Reading a minibinder interface on a bacterial sigma factor

The surface this binder covers is built mostly from helices and their connecting loops, with hydrophobic side chains set among lysines, arginines and a few acids. It belongs to a bacterial RNA polymerase sigma factor. All structures and binding effects here come from computer models, not from measurement.

The target sequence: MNERYIEFSNDKLMELAKNNDLQAFKALVERNGKKAYLLALKLVGDPADAQDISQEAFIRVYNSRKRYDEKKPFFSWFYTILSNLAKNHLKKGKVRLRYRRRTRDEREAVGADFAVSPEYILESNRIKERVWKAIEKLPFEQKEIIVLRHFEDLSYEKIAESIGIPLGSVMSRLYYARKKLKEILGSESE

The starting design, a three-helix minibinder of 90 residues: MSEKRERKFDELFKMLENKLEEIKKAREEGADLRILSKLANDLNVKLIGIIIVFDGEGKEVAESLKDLKRRIKALKDEVEEEMKRVKRRR

Predicted structure:
């Protein structure tokens, strides 16, 4: 392994890739590939589609590398590319059945391999399913901000930069997204 | 918050705490790091649901949930860091 790249930030790797350092780009993809896949999966809900979207995102990063603004974080630029691919994919209407099956499979595999009480496993799995089902009912812009804030743990400022809206708009959109989720989860808990 | 809703919060919170401790114990016993990572991520999803459902229910509820999220995130980060160290070895 080339130790030179291990110590570099994603921003530095992208800066090098912008200047045609192919090995820096490969290191960037290797470091971030799984993270990008999981982020896409949260947005589109289907493993095969998430794989395609994350791979296409990196192809576009490479092909557009000269347009990377070194004064801005790599994540913000990458997220713009990834989110546009995810949004366009969802407009084609191919999403929720496969995500639900995959999420259930992951939950069941974990439960089957880990010694916990059957009642605990069943109740725990229902909550996860309900949370994801509720998130899938959100319009993309609300789903996106829930994912960035609660799953990716981005600050309000980093969210604003990543999706290109003012900070106050992040706060209000998050408020309404959480409110809608609360309504959905509350009605299903009855 | 109604009495029924308060009992539901207590049950869900206790369930998540118990699960967190089970994951920590499994880690001490040498469980597969990929399985532990999946368990911690699943626990985080459930916590997010509880945070949203019980939003606005008072400072003590909010602080309890914030503390549990911090504890789960710490476990996730520790497991991920350990996986990176294992991956770097020959």

Each mutant is compared with the parent, the best design so far, and changes always refer to binder residues.

What does V45A+G49Y do to the binder's second helix? Predicted affinity decreases. Val45 rests against the target's Lys128, Val131 and Trp132, while alanine reaches only Lys128. Gly49 only grazes the target's Val131 and Leu185; tyrosine meets both, adds Ile127 and hydrogen bonds to Arg130. The binder also moves, so the ring may win its contacts at the expense of the overall fit, though either change could be responsible.

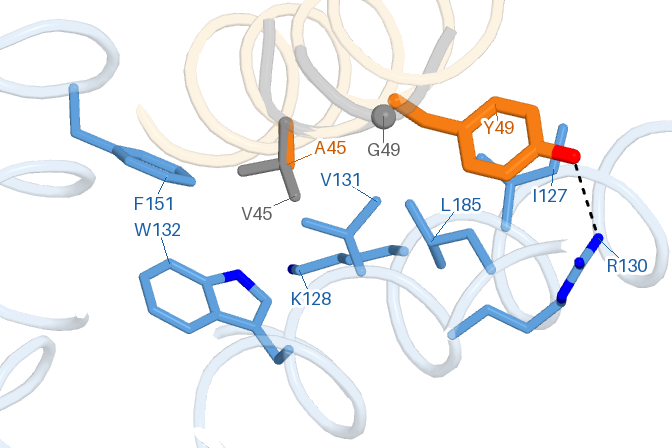
V45A+G49Y near the target's Lys128, Arg130, Val131 and Trp132, with old side chains in gray, new ones in orange and target residues in blue. The close-ups each come from a single predicted structure, whose polar contacts are dashed; only those that persist from model to model count as bonds in the text.

How does K8H+I23W+E57F fare? It is predicted to bind worse. In the first helix, Lys8 gives up a salt bridge with the target's Glu123 for a histidine that merely brushes Ser189. Position 23 stays clear of the target, and loop position 57 loses a faint touch on Lys182. The binder settles differently, and its Ile52 leaves the target's Arg178. The lost bridge is one possible cause.

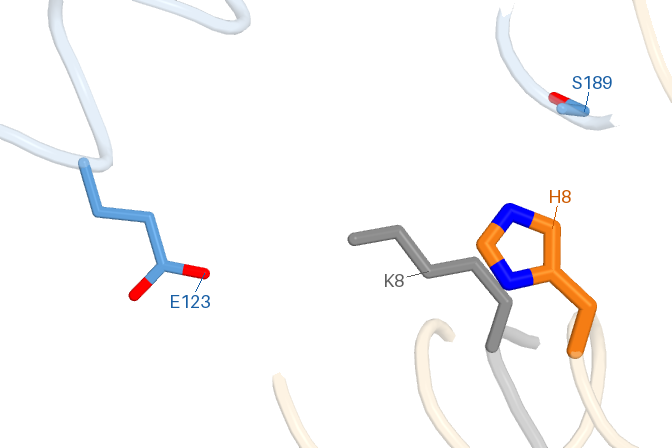
K8H with the target's Glu123 and Ser189.

What happens with V45W? Predicted binding is much weaker, and no reliable bound arrangement emerges. Valine sits among the target's Lys128, Val131 and Trp132, a space probably too tight for tryptophan's double ring.

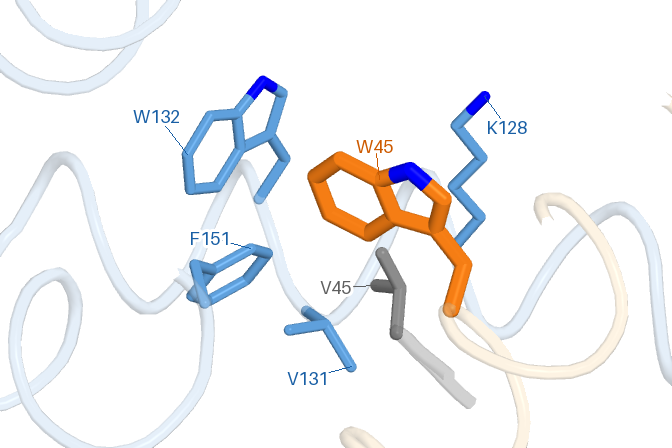
V45W with the target's Lys128, Val131, Trp132 and Phe151.

And G49W+K69R? This is a far poorer predicted binder, again without a trustworthy placement. Lys69, in the third helix, normally hydrogen bonds to the backbone of the target's His150 and forms a salt bridge with Asp153. Arginine keeps that charge, so crowding at Gly49 is the likelier explanation, but neither change is tested alone.

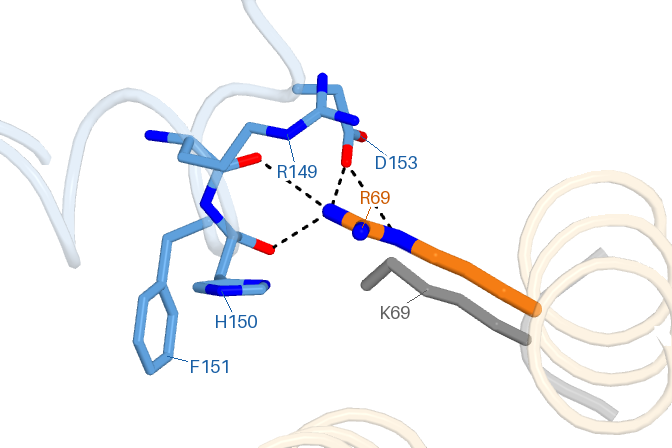
K69R with the target's Arg149, His150, Phe151 and Asp153.

What about reversing that charge with K69E? Predicted affinity decreases sharply. Glutamate cannot donate the hydrogen bond to the target's His150, and it puts a negative charge beside Asp153. Attraction presumably turns to repulsion, and the binder is displaced.

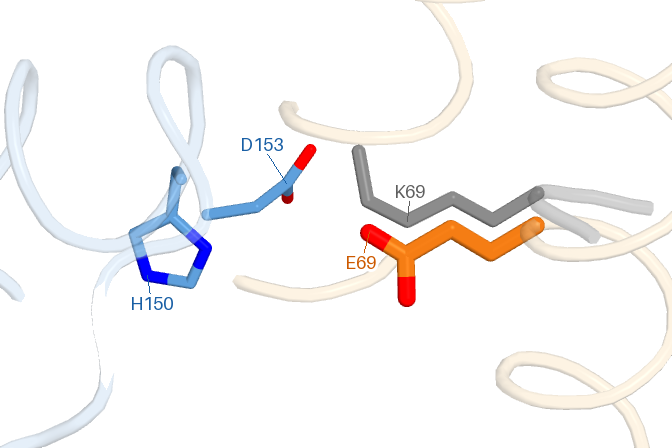
K69E with the target's His150 and Asp153.

How does V45T compare? Predicted binding is stronger, and this mutant becomes the parent. Threonine keeps valine's contacts with the target's Lys128, Val131 and Trp132 and also reaches Phe151. Elsewhere, the binder's Arg88 meets the target's Ile6. Threonine has nearly valine's branched shape, which appears to suit a site where tryptophan is too large. The contacts show no specific role for its hydroxyl.

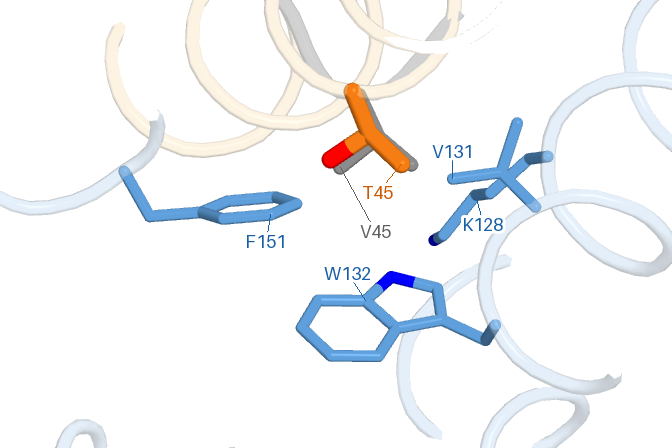
V45T with the target's Lys128, Val131, Trp132 and Phe151.

What comes of I35S+K46V, both in the second helix? The mutant is predicted to bind better, and both changes carry forward. Position 35 has no lasting target contact either way. Lys46 lies against the target's Ser124 and Ile127, whereas valine lies against Ile127 and Lys128. The binder's Met15 gains the target's Glu123, while its Lys73 and Arg88 lose Asp153 and Ile6. A compact, uncharged side chain plausibly suits a spot between an isoleucine and a lysine, though the credit belongs to the pair.

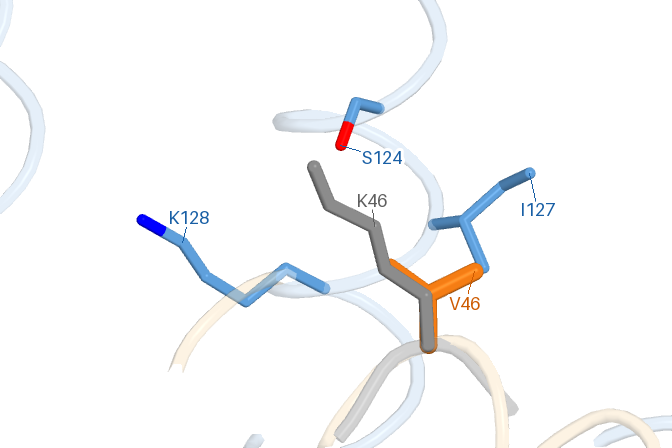
K46V with the target's Ser124, Ile127 and Lys128.

What does D55A do in the loop after the second helix? Predicted affinity decreases. The backbone hydrogen bond to the target's Lys182 survives, and the binder even gains a Lys8 salt bridge to Glu123 and an Ile52 contact with Leu185. The contacts leave this result unexplained.

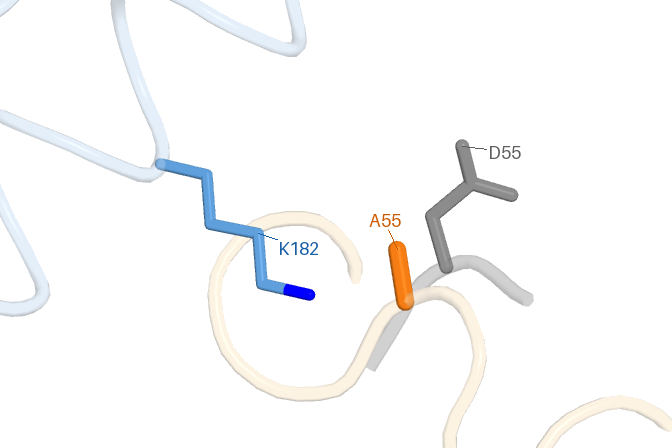
D55A with the target's Lys182.

How about I52S, late in the second helix? It is predicted to bind much worse. Isoleucine nestles against the target's Leu181 and Lys182, and serine retains only Leu181. The binder's Asn44 gains a hydrogen bond to the target's His150 backbone, and its Arg88 regains Ile6, but these apparently cannot replace the lost hydrophobic bulk.

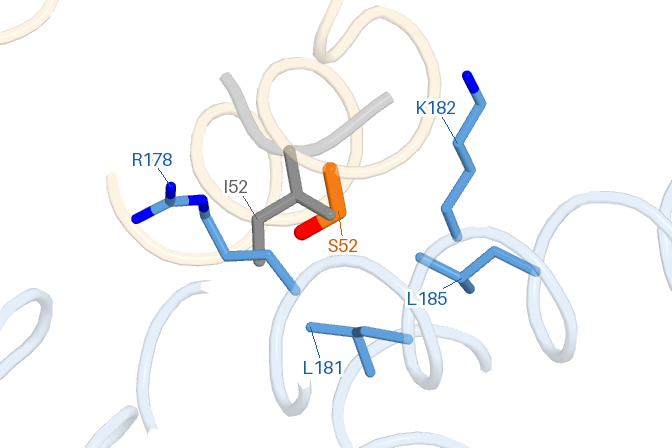
I52S with the target's Arg178, Leu181, Lys182 and Leu185.

What if the change is I52E? Predicted binding is far weaker, with no dependable docked structure. Although the target's Arg178 and Lys182 are nearby, an acid is a poor neighbor for Leu181. Together with serine, this suggests that the position needs a nonpolar side chain.

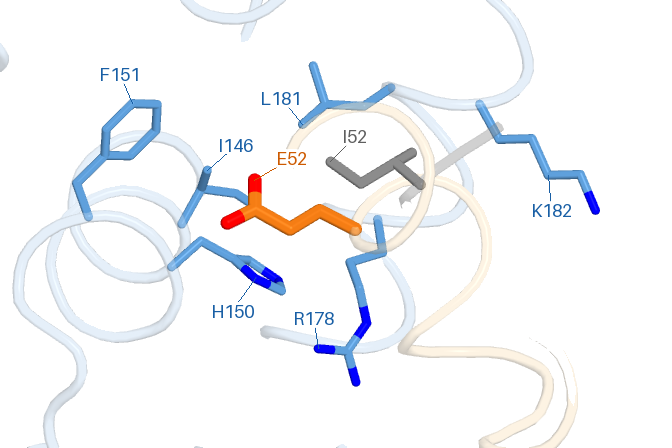
I52E laid onto the parent's pose, with the target's Phe151, Arg178, Leu181 and Lys182.

Back in the loop, how does D55V do? Predicted affinity decreases steeply, even though the backbone bond to the target's Lys182 again remains. The contacts offer no reason. Aspartate may help through its charge near this basic patch, or by shaping the loop, which a branched valine could strain more than alanine does.

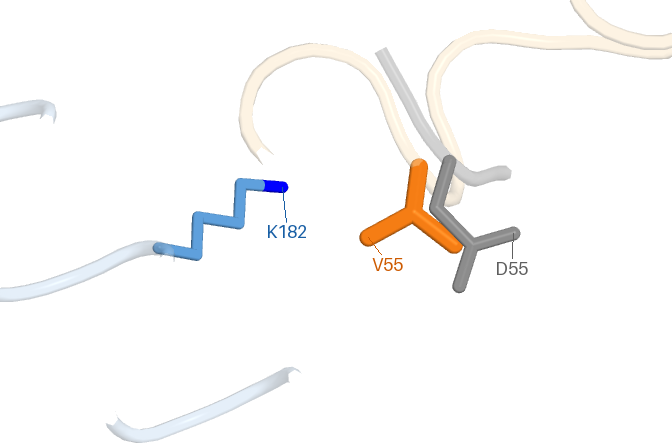
D55V with the target's Lys182.

What is the effect of I23T+R34E+D42N? The mutant is a poorer predicted binder. Position 23 remains off the target, and the binder's new Glu34 forms a salt bridge with the target's Lys34, where arginine had no partner. In the second helix, however, Asp42 loses its close fit and salt bridge with the target's Lys128; asparagine only skims Glu108, Ser124 and Lys128. The binder's Val46 also loses Lys128. Weakening the hold on that lysine is a likely cause.

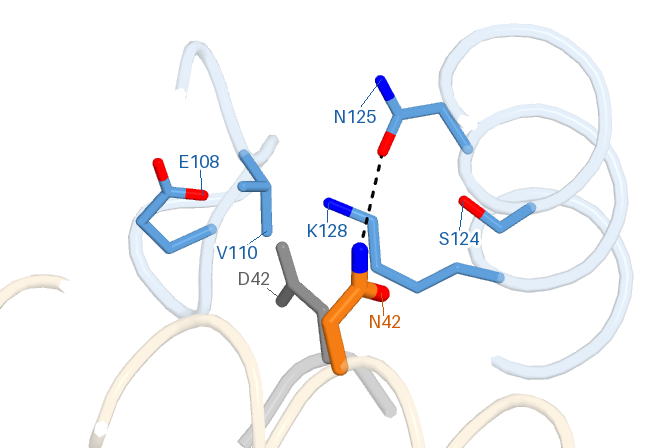
D42N with the target's Glu108, Ser124 and Lys128.

And I23T alone? Predicted binding is essentially unchanged, so the parent stays. Neither side chain holds a target contact, and the binder's Arg5 simply drifts away from the target's like-charged Lys182. This points to the other two changes as the source of the previous mutant's loss.

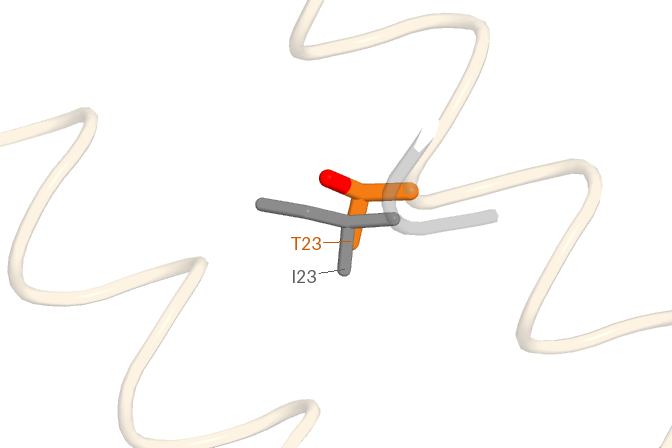
I23T, with no target residue close enough to be drawn.

What does V53E do at the end of the second helix? It is predicted to bind worse. Valine leans on the target's Leu185, while glutamate makes only glancing contact with Arg130, Lys182 and Ser189. The binder's Ile52 picks up the target's Arg178 and Leu185, and its Lys73 returns to Asp153. Even so, trading a hydrophobic contact for a charge without a firm partner seems costly.

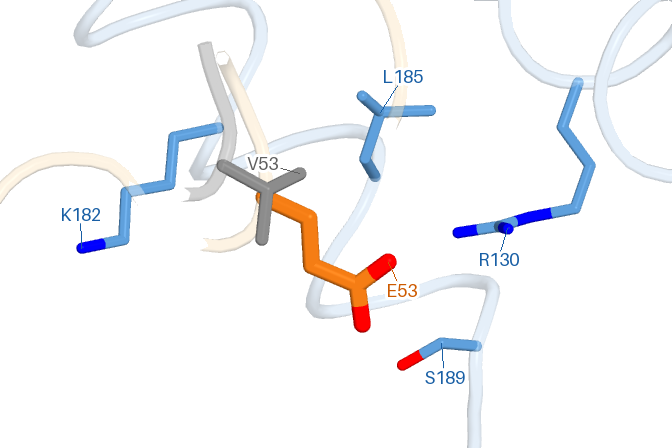
V53E with the target's Arg130, Lys182, Leu185 and Ser189.

How does K19L+L39A+I50A turn out? Predicted affinity increases, making this the new parent. Lys19 hardly reaches the target's Tyr120, but leucine sits firmly against it. Ala39 lightly touches the target's Phe114, which Leu39 did not, and position 50 stays out of contact. More of the first helix joins in: the binder's Met15, Asn18 and Glu22 meet the target's Ser124, Tyr120 and Val116, respectively. Leucine suits an aromatic neighbor, and the alanines may let the helices settle closer, but their shares cannot be separated.

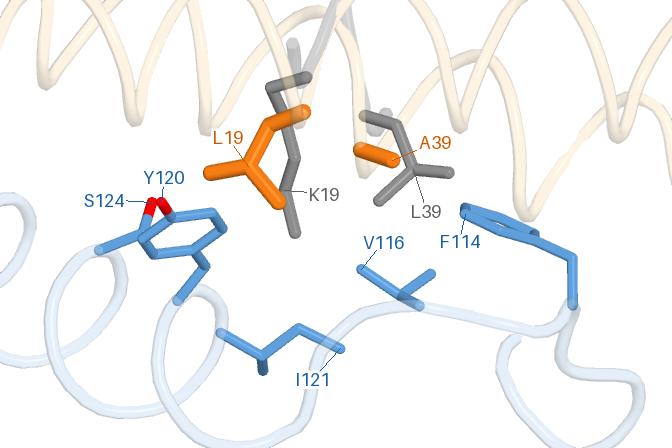
K19L+L39A with the target's Phe114, Val116, Tyr120, Ile121 and Ser124.

What does N18V+I23T do to this first helix? Predicted affinity holds about level, and neither change is kept. Valine stays against the target's Tyr120 but lacks asparagine's hydrogen bond to it. Ile23 now rests on the target's Phe114, which threonine only brushes. These details seem dispensable, at least when changed together.

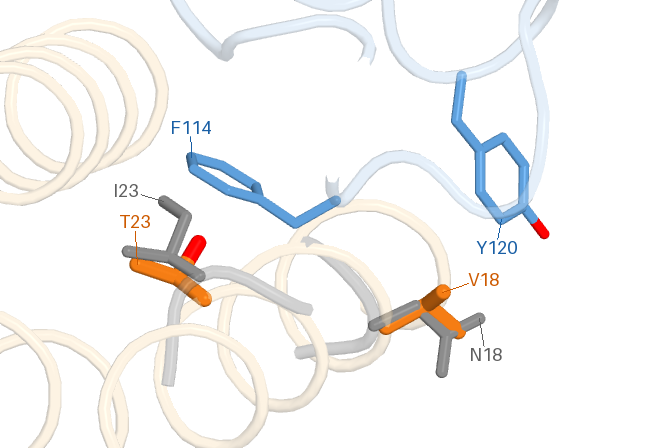
N18V+I23T with the target's Phe114 and Tyr120.

And R34E+G56D? The mutant is predicted to bind about as well as the parent, which is retained. Both positions go from no steady contact to salt bridges, Glu34 with the target's Lys34 and the loop's Asp56 with Lys182. The binder's Lys8 also hydrogen bonds to the target's Ser189 backbone. Meanwhile, its Asp55 loses the backbone bond to Lys182, and its Lys73 leaves Asp153. Gains and losses may simply cancel.

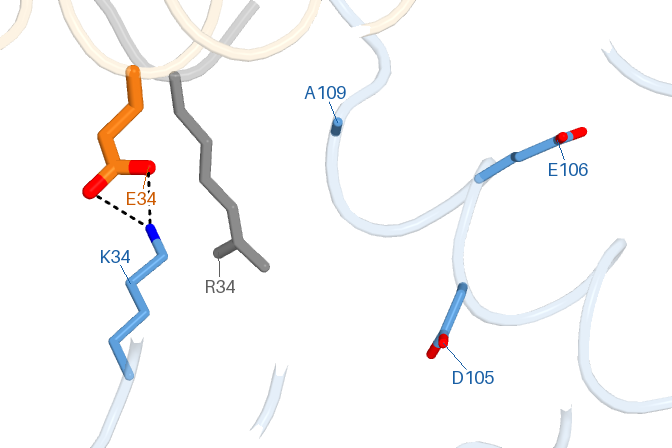
R34E with the target's Lys34, Asp105, Glu106 and Ala109.

The best design overall carries K19L+I35S+L39A+V45T+K46V+I50A. It is a far better predicted binder than the starting design, and its interface is modelled with confidence.

Its sequence: MSEKRERKFDELFKMLENLLEEIKKAREEGADLRSLSKAANDLNTVLIGAIIVFDGEGKEVAESLKDLKRRIKALKDEVEEEMKRVKRRR

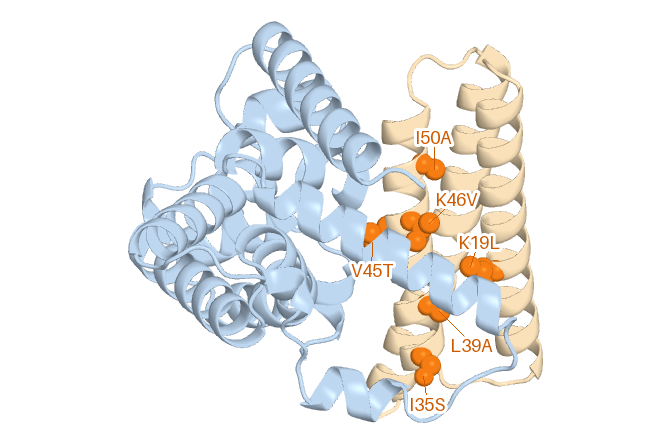
The final complex, with the target in pale blue, the binder in pale orange and side chains that differ from the start as orange spheres.

So what does this target want? The predictions favor a closely fitted, largely nonpolar face on the binder's second helix. Position 45 needs a modest branched side chain, ideally threonine among those tried, against the target's Lys128, Val131, Trp132 and Phe151. Ile52 and Val53 supply hydrophobic cover for the target's Leu181 and Leu185. Val46 beside the target's Ile127 and Leu19 against its Tyr120 also look suitable, though each arrives with other changes.

Around that face, the models favor a positive Lys69 for the target's His150 backbone and Asp153, and probably a negative Asp42 for its Lys128. They also favor keeping the binder's Asp55, which in the final design forms a salt bridge with the target's Arg178. They argue against tryptophan at binder position 45, serine or glutamate at 52, acids at 53 or 69, alanine or valine at 55 and, less certainly, large rings at 49. Extra salt bridges at the edges bring no clear predicted gain.